User: The target is a putative bacterial pre-16S rRNA nuclease, and the binder is a nanobody.

Target sequence: MRILGIDVGNKTIGVALSDPLGFTAQGITTIRRKNEEEDIKELKELCEKYEVDTIVCGLPKNMNGTIGFQSEKVLGFCEVIKQNINVPIKMWDERLTTVTANRAMLEADLSRKKRKKLVDKVAATYILQGYLNSI

Starting design: QVQLVESGGGLVQAGGSLRLSCAASGYTDYIILEGWYRQAPGKERELVAGINLTTGKLYYADSVKGRFTISRDNAKNTVYLQMNSLKPEDTAVYYCAAMQLLRRRRPYWGQGTQVTVSS

Predicted complex (target, then binder):
Amino acid sequence: MRILGIDVGNKTIGVALSDPLGFTAQGITTIRRKNEEEDIKELKELCEKYEVDTIVCGLPKNMNGTIGFQSEKVLGFCEVIKQNINVPIKMWDERLTTVTANRAMLEADLSRKKRKKLVDKVAATYILQGYLNSI
Amino acid sequence: QVQLVESGGGLVQAGGSLRLSCAASGYTDYIILEGWYRQAPGKERELVAGINLTTGKLYYADSVKGRFTISRDNAKNTVYLQMNSLKPEDTAVYYCAAMQLLRRRRPYWGQGTQVTVSS
């Protein structure tokens, strides 16, 4: 049983995977988004490679808990995943963990380009670890 | 409350061997998953070797296959990690982890034992 964590951004998708015992989340890659069809193909290949049985997707809500424009973009992409990848998707409220605070601290320590790829992968790791801790 | 106590760590030269032990006590239900994880400074904690005690299936990280062997003494409730052909990159704190059947919220972790492999 492997669980894939994703952080869906405008230009990148951070990807994390649960270890074989399901105790820890490990950042595995960052997908550079091109278009919807190619993005889904890359996610599908990852799900097949690791025999993923659940996808956990971060949901960036406004600080007051409402669904904003960015959250709607993420939910729309998750709908495309549901239609094209036969793996259940669960949403994870990013405010339930320190994803935003940890992202900001990491960004302070890295070069601009390397920062973006690493930050998205680390964010996916925190999303997935939060989910693993909750079940 | 479950307690996991690791032992057997230390300083060893490259090519050497160590055997880690993890003694479990205080559990009130079946242990279903056990594993050895390691964490080097500045790196994420990673699974090194694991056992699914329900199925008997073993897991090894690619970096340790053929060199490390996980085993268990059921009478002593102790899990072992035999580490052969040690390399400097195996240097880390090694943690034992376990999960009980009816307490699946989070695994129990030991305090860790240091393994240092000199070149």

How does the starting design sit?

Advisor: All structures and binding effects here are computed, not measured. Numbering runs sequentially along each chain, without an antibody scheme.

The nanobody sits against the target loop from D19 to T24. Framework Y37 hydrogen-bonds to target D19 and touches L21, F23 and T24, while framework L47 meets target D19, P20 and L21. CDR1's L33 lies against target L21 and F23, and CDR2's Y59 against P20. The binder's A97, M99, P107 and W109 gather around target F23, and its R45 makes a backbone hydrogen bond to target Q26.

User: What happens with G50K, A98M and R104K?

Advisor: G50 in CDR2 grazes target L21; in CDR3, A98 grazes target F23 and R104 target I135. Computed binding goes down sharply, and no reliable pose emerges. Long side chains at 50 and 98 may crowd the target loop, though the edits cannot be judged separately.

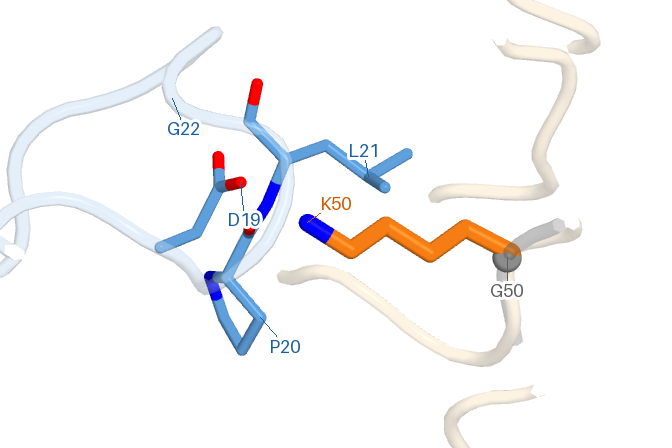
G50K overlaid on the earlier pose near target D19 to G22, with the old side chain gray, the new one orange and target residues blue. Here and below, any dashes link polar atoms that lie close in one sampled model; the text follows the consensus of the predictions, so the two can differ.

User: What about M99I, R105F and R106S, all in CDR3?

Advisor: M99 rests against target F23, R105 brushes target L132 and I135, and R106 brushes target N133. Computed binding goes down, leaving the placement uncertain. Branched isoleucine may follow the target's ring less easily than flexible methionine.

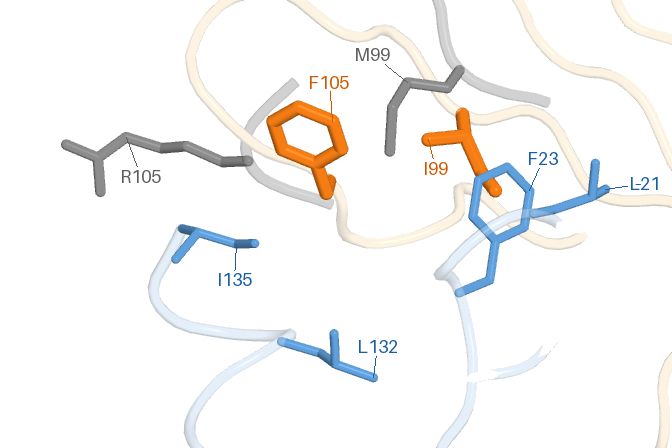
R105F and M99I overlaid on the earlier pose, with target L21, F23, L132 and I135.

User: And A98Q, R104L and P107Y?

Advisor: P107 lies against target F23, while A98 and R104 only skim target F23 and I135, respectively. The candidate takes computed binding far down and has no dependable pose. Glutamine and tyrosine may add too much bulk around F23.

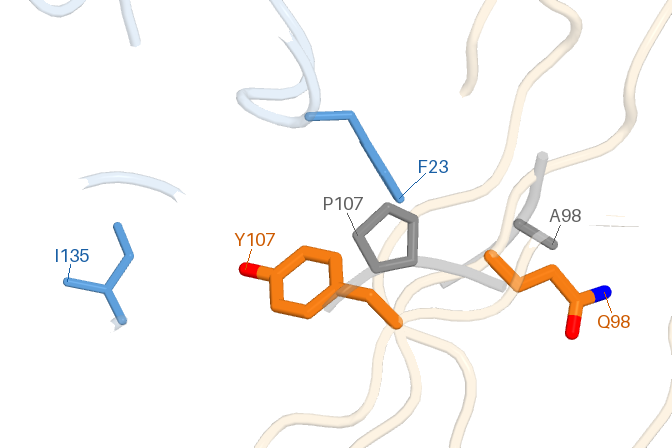
P107Y and A98Q beside target F23 and I135.

User: How do L33I, Y59R and P107A fare?

Advisor: L33 contacts target L21 and F23, Y59 covers target P20, and P107 meets target F23. Computed binding drops steeply, with no trustworthy placement. Several nonpolar contacts are altered at once; one possible cost is trading an aromatic ring beside proline for charged arginine.

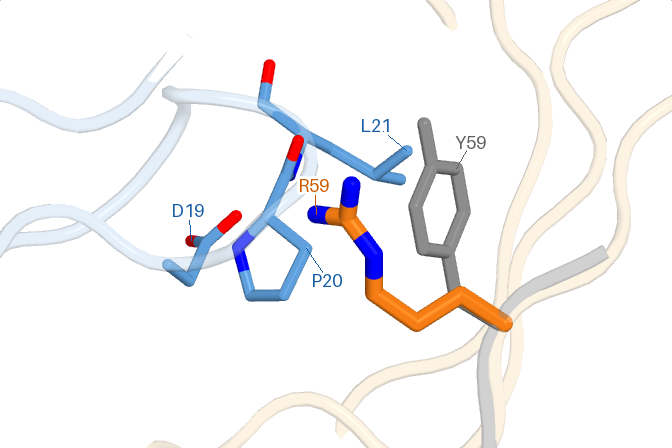
Y59R overlaid on the earlier pose, with target D19, P20 and L21.

User: What do Y59L, R105G and P107T do?

Advisor: Y59 sits on target P20 and P107 on target F23, while R105 lightly touches target L132 and I135. Down goes computed binding, by a wide margin, and the pose is unresolved. Leucine lacks tyrosine's flat face, and replacing proline while adding glycine could loosen CDR3.

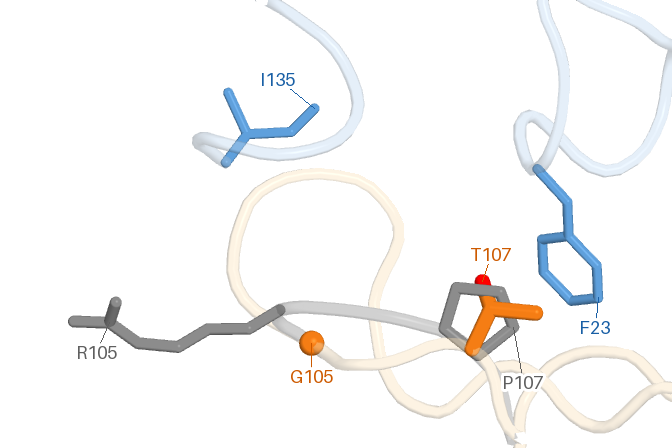
R105G and P107T overlaid on the earlier pose, with target F23 and I135.

User: Suppose the edits are G50D, M99F and R105L.

Advisor: G50 is just within reach of target L21, M99 leans on target F23, and R105 skims target L132 and I135. Computed binding goes down a long way, without a credible pose. Aspartate may put a charge against a greasy leucine, or phenylalanine may fit poorly at 99.

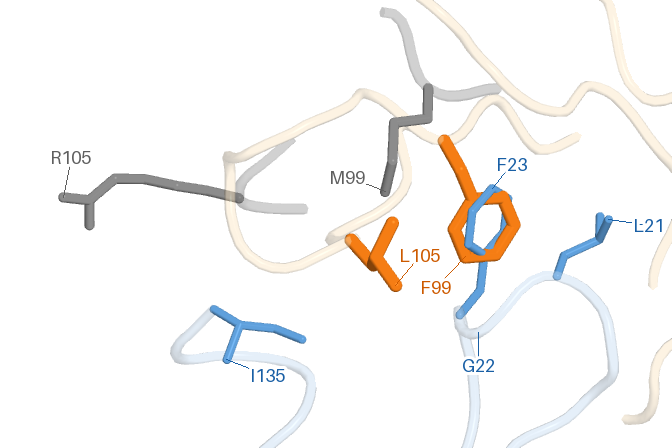
R105L and M99F overlaid on the earlier pose, with target L21, G22, F23 and I135.

User: What follows from L33A, T55N and R106K?

Advisor: L33 touches target L21 and F23, CDR2's T55 has no lasting target contact, and R106 grazes target N133. For this candidate computed binding goes down, and the placement is doubtful. Alanine offers less nonpolar surface, but no new contacts are available to show whether that matters.

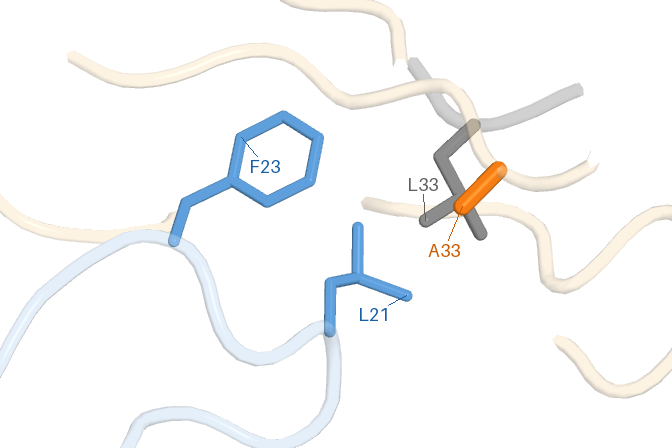
L33A beside target L21 and F23.

User: And R104Y, R106K and P107E?

Advisor: The two arginines brush target I135 and N133, respectively, and P107 rests on target F23. Computed binding falls heavily, with no settled pose. Glutamate next to that phenyl ring would plausibly pay for giving up water without gaining a partner.

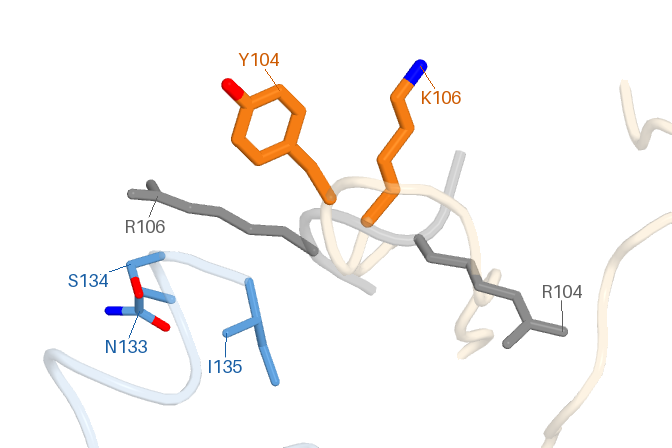
R104Y and R106K overlaid on the earlier pose, with target N133, S134 and I135.

User: What happens with L33S, A98G and L101K?

Advisor: L33 lies against target L21 and F23, A98 grazes target F23, and CDR3's L101 has no regular target contact. Computed binding goes up, making this the best design so far, and all three edits carry forward.

S33 only skims target L21 and F23, G98 still grazes F23, and K101 brushes target I135. The binder's Y37 loses its packing against target L21, but R105 now hydrogen-bonds to the backbone of target G22, L132 and I135 and rests against I135. Smaller residues at 33 and 98 may let CDR3 settle differently, although no single edit can take the credit.

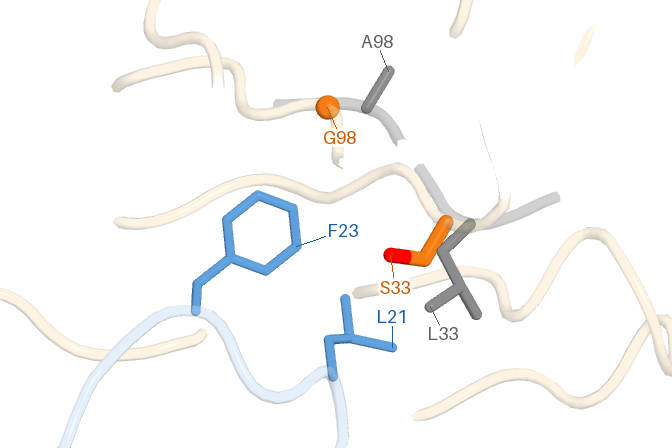
L33S and A98G beside target L21 and F23.

User: From that design, what about D29S, R105L and P107A?

Advisor: D29 in CDR1 makes no steady target contact, R105 has the hydrogen bonds and packing just described, and P107 meets target F23. Again computed binding goes up. This candidate becomes the best design so far, keeping all three edits.

S29 stays away from the target. L105 trades the hydrogen bonds for contact with target M1 and I135, and A107 touches target F23 and I135. The binder's M99 also reaches target M1 and I135, and Y37 regains target L21, while R45 loses its bond to target Q26. The likely gain is a nonpolar cluster joining F23 to the target's chain ends. R105L and P107A each appeared in an earlier candidate that lost ground, so their value seems to depend on the accompanying residues.

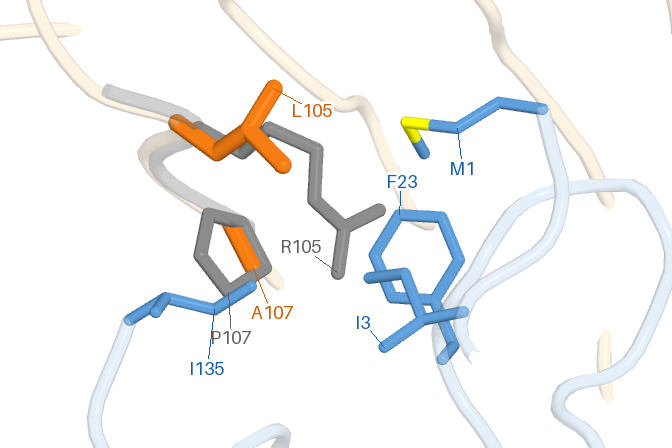
R105L and P107A, with the old binder overlaid on the new pose, near target M1, I3, F23 and I135.

User: How do S33K, I51M and Y59V compare with that?

Advisor: S33 now sits against target L21, CDR2's I51 grazes it, and Y59 covers target P20 and L21. Computed binding goes down substantially. K33 hydrogen-bonds to target L21's backbone and touches L21 and F23, and M51 still grazes L21. V59 keeps only target P20, however, and the binder's M99 and L105 both lose target M1. The added hydrogen bond apparently cannot repay the lost nonpolar contact.

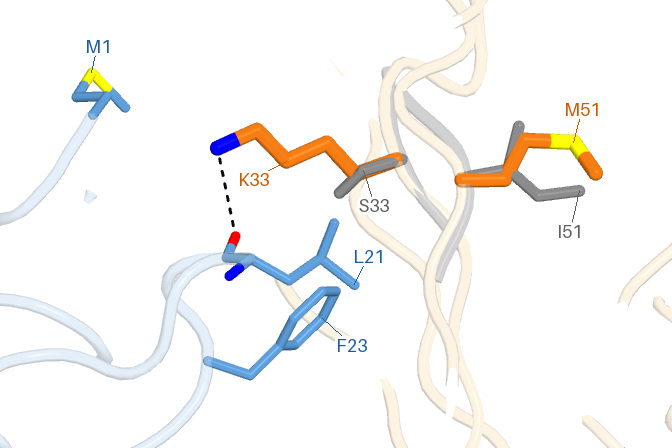
S33K and I51M, with the old binder overlaid on the new pose, near target M1, L21 and F23.

User: What about G98V, R106F and Y108V in CDR3?

Advisor: G98 and Y108 skim target F23, and R106 skims target I135. These edits send computed binding down. Both valines still skim F23, while F106 has no lasting target contact. Such small contact changes leave the result unexplained, though valine could restrict a backbone shape that glycine allows.

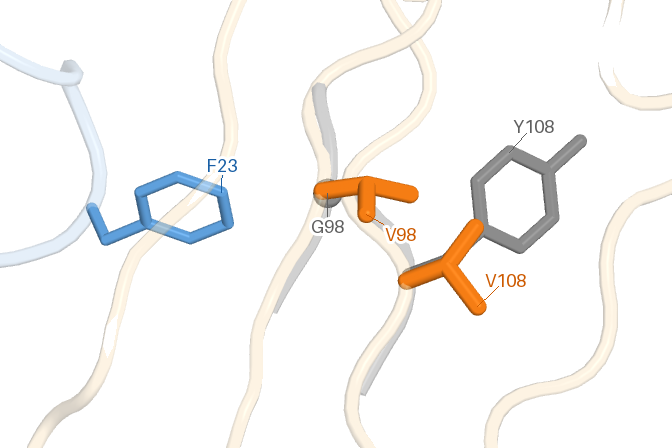
G98V and Y108V beside target F23.

User: And S33D, Y59D and L105S?

Advisor: S33 meets target L21, Y59 target P20 and L21, and L105 target M1 and I135. There is a large drop in computed binding and no reliable pose. Two carboxylates near a loop that already carries target D19 seem unsuitable, and serine offers little to the nonpolar chain ends.

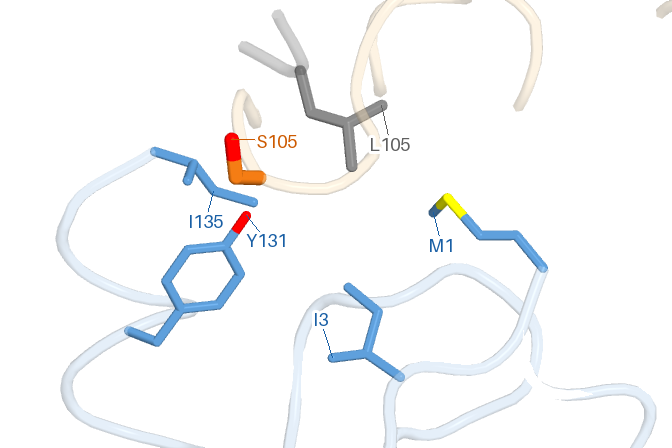
L105S overlaid on the earlier pose, with target M1, I3, Y131 and I135.

User: What do G35N, G50K and A107Y do?

Advisor: G35 in CDR1 and G50 both lie at the edge of target L21, and A107 touches target F23 and I135. Computed binding goes far down, and the placement becomes uncertain. Every edit enlarges a small residue, suggesting that the target needs the room they leave.

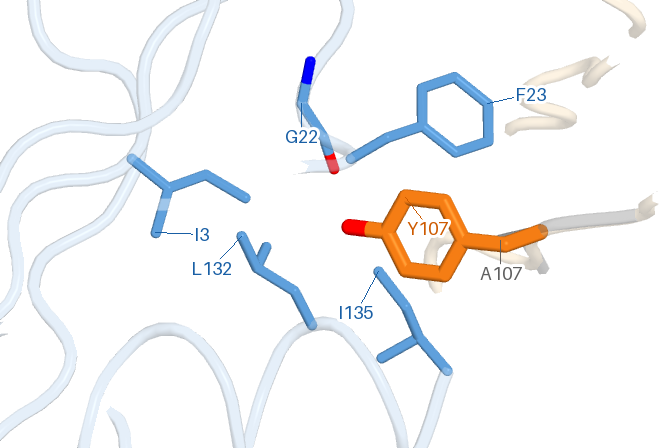
A107Y overlaid on the earlier pose, with target I3, G22, F23, L132 and I135.

User: How about I32V, E34L and G35F in CDR1?

Advisor: I32 brushes target M1, while E34 and G35 brush target L21. With these, computed binding goes down markedly and no pose is dependable. Nonpolar side chains still need space, and phenylalanine at 35 may fill the spot that L21 occupies.

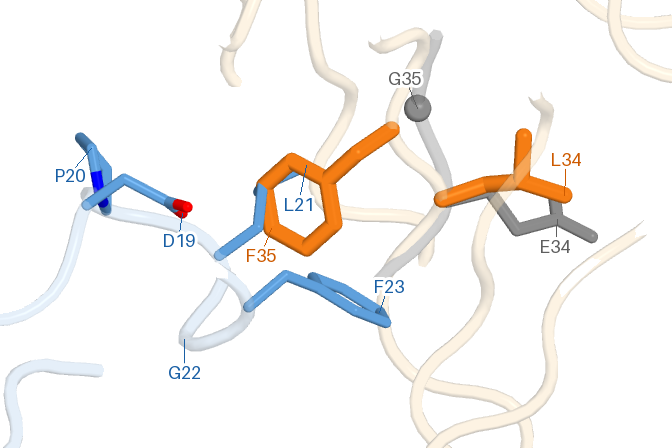
G35F and E34L overlaid on the earlier pose, with target D19 to F23.

User: What comes of S33T, G98P and L105M?

Advisor: S33 touches target L21, G98 grazes target F23, and L105 lies against target M1 and I135. Computed binding sinks a long way, with the pose unresolved. Proline's constrained backbone could reshape CDR3, though the two milder edits may also contribute.

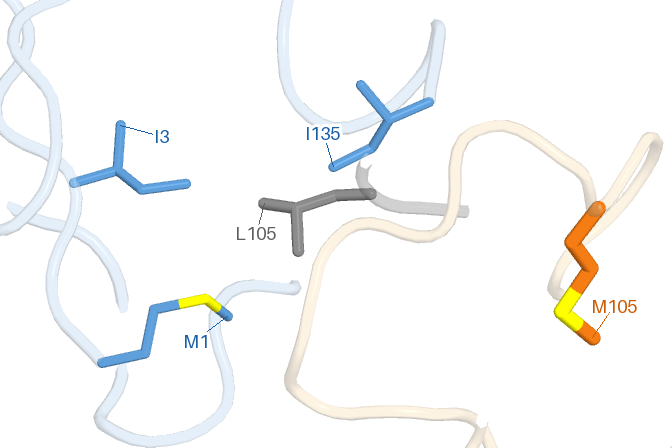
L105M overlaid on the earlier pose, with target M1, I3 and I135.

User: And G35F, Y59F and Y108F?

Advisor: G35 skims target L21, Y59 rests on target P20 and L21, and Y108 skims target F23. The candidate brings computed binding sharply down and lacks a credible placement. Each tyrosine loses only a hydroxyl, so bulk at 35 is the likelier cause, consistent with the other edits there.

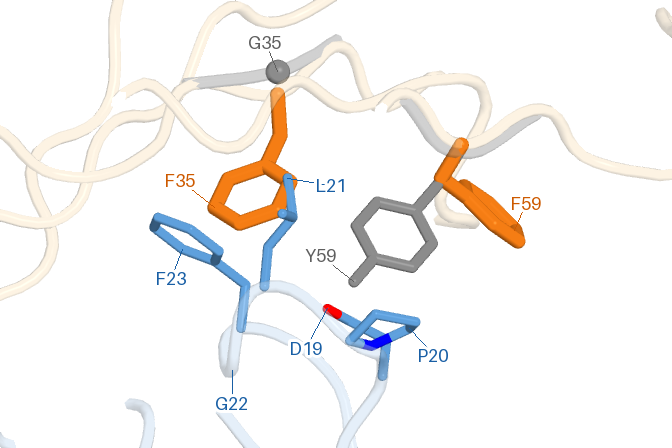
Y59F and G35F overlaid on the earlier pose, with target D19 to F23.

User: What happens with K57R, G98A and R103G?

Advisor: Neither K57 in CDR2 nor R103 in CDR3 has a steady target contact, and G98 grazes target F23. Computed binding goes down greatly, with no trustworthy pose. The contacts do not explain this. Restoring alanine at 98 or adding glycine at 103 might alter CDR3's shape.

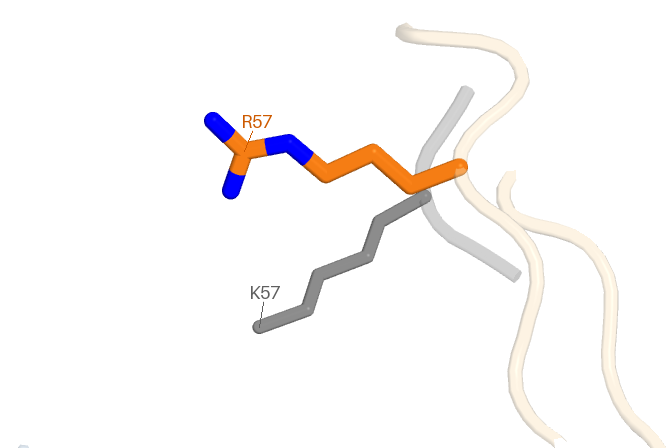
K57R overlaid on the earlier pose, with no target residue close enough to draw.

User: Which design is best overall, and what does this target want?

Advisor: The best carries D29S, L33S, A98G, L101K, R105L and P107A. Its computed binding is far above the start's, and its predicted interface is moderately confident.

Final design: QVQLVESGGGLVQAGGSLRLSCAASGYTSYIISEGWYRQAPGKERELVAGINLTTGKLYYADSVKGRFTISRDNAKNTVYLQMNSLKPEDTAVYYCAGMQKLRRLRAYWGQGTQVTVSS

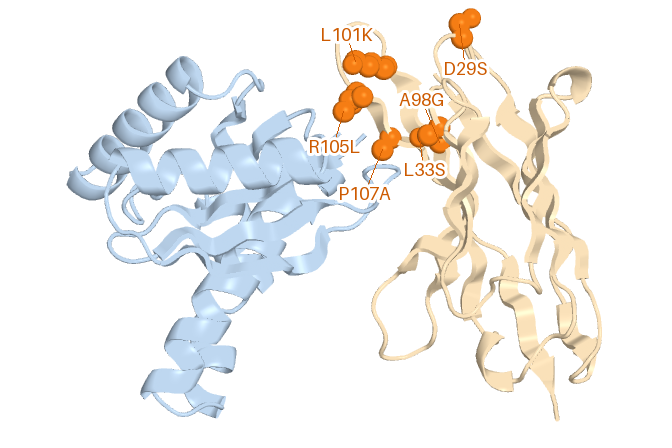
The whole final complex, with the target pale blue, the binder pale orange and side chains that differ from the start as orange spheres.

The predictions favor a mostly nonpolar grip on the target's P20, L21 and F23, extended to its M1 and I135. On the binder, Y37 supplies an aromatic ring and a hydrogen bond to target D19. S33 and L47 meet target L21, and Y59 covers P20 and L21. A97, M99, A107 and W109 surround target F23, while M99 and L105 bring nonpolar side chains to both chain ends, with A107 joining them at I135.

They also favor room: glycine at binder positions 35, 50 and 98, serine at 33 and alanine at 107. They disfavor bulk at those positions, new charges beside the target's nonpolar loop, and giving up Y59 or M99. Because every edit came with others, these are preferences of combinations, and the best guide is to keep the small residues and the nonpolar cluster together.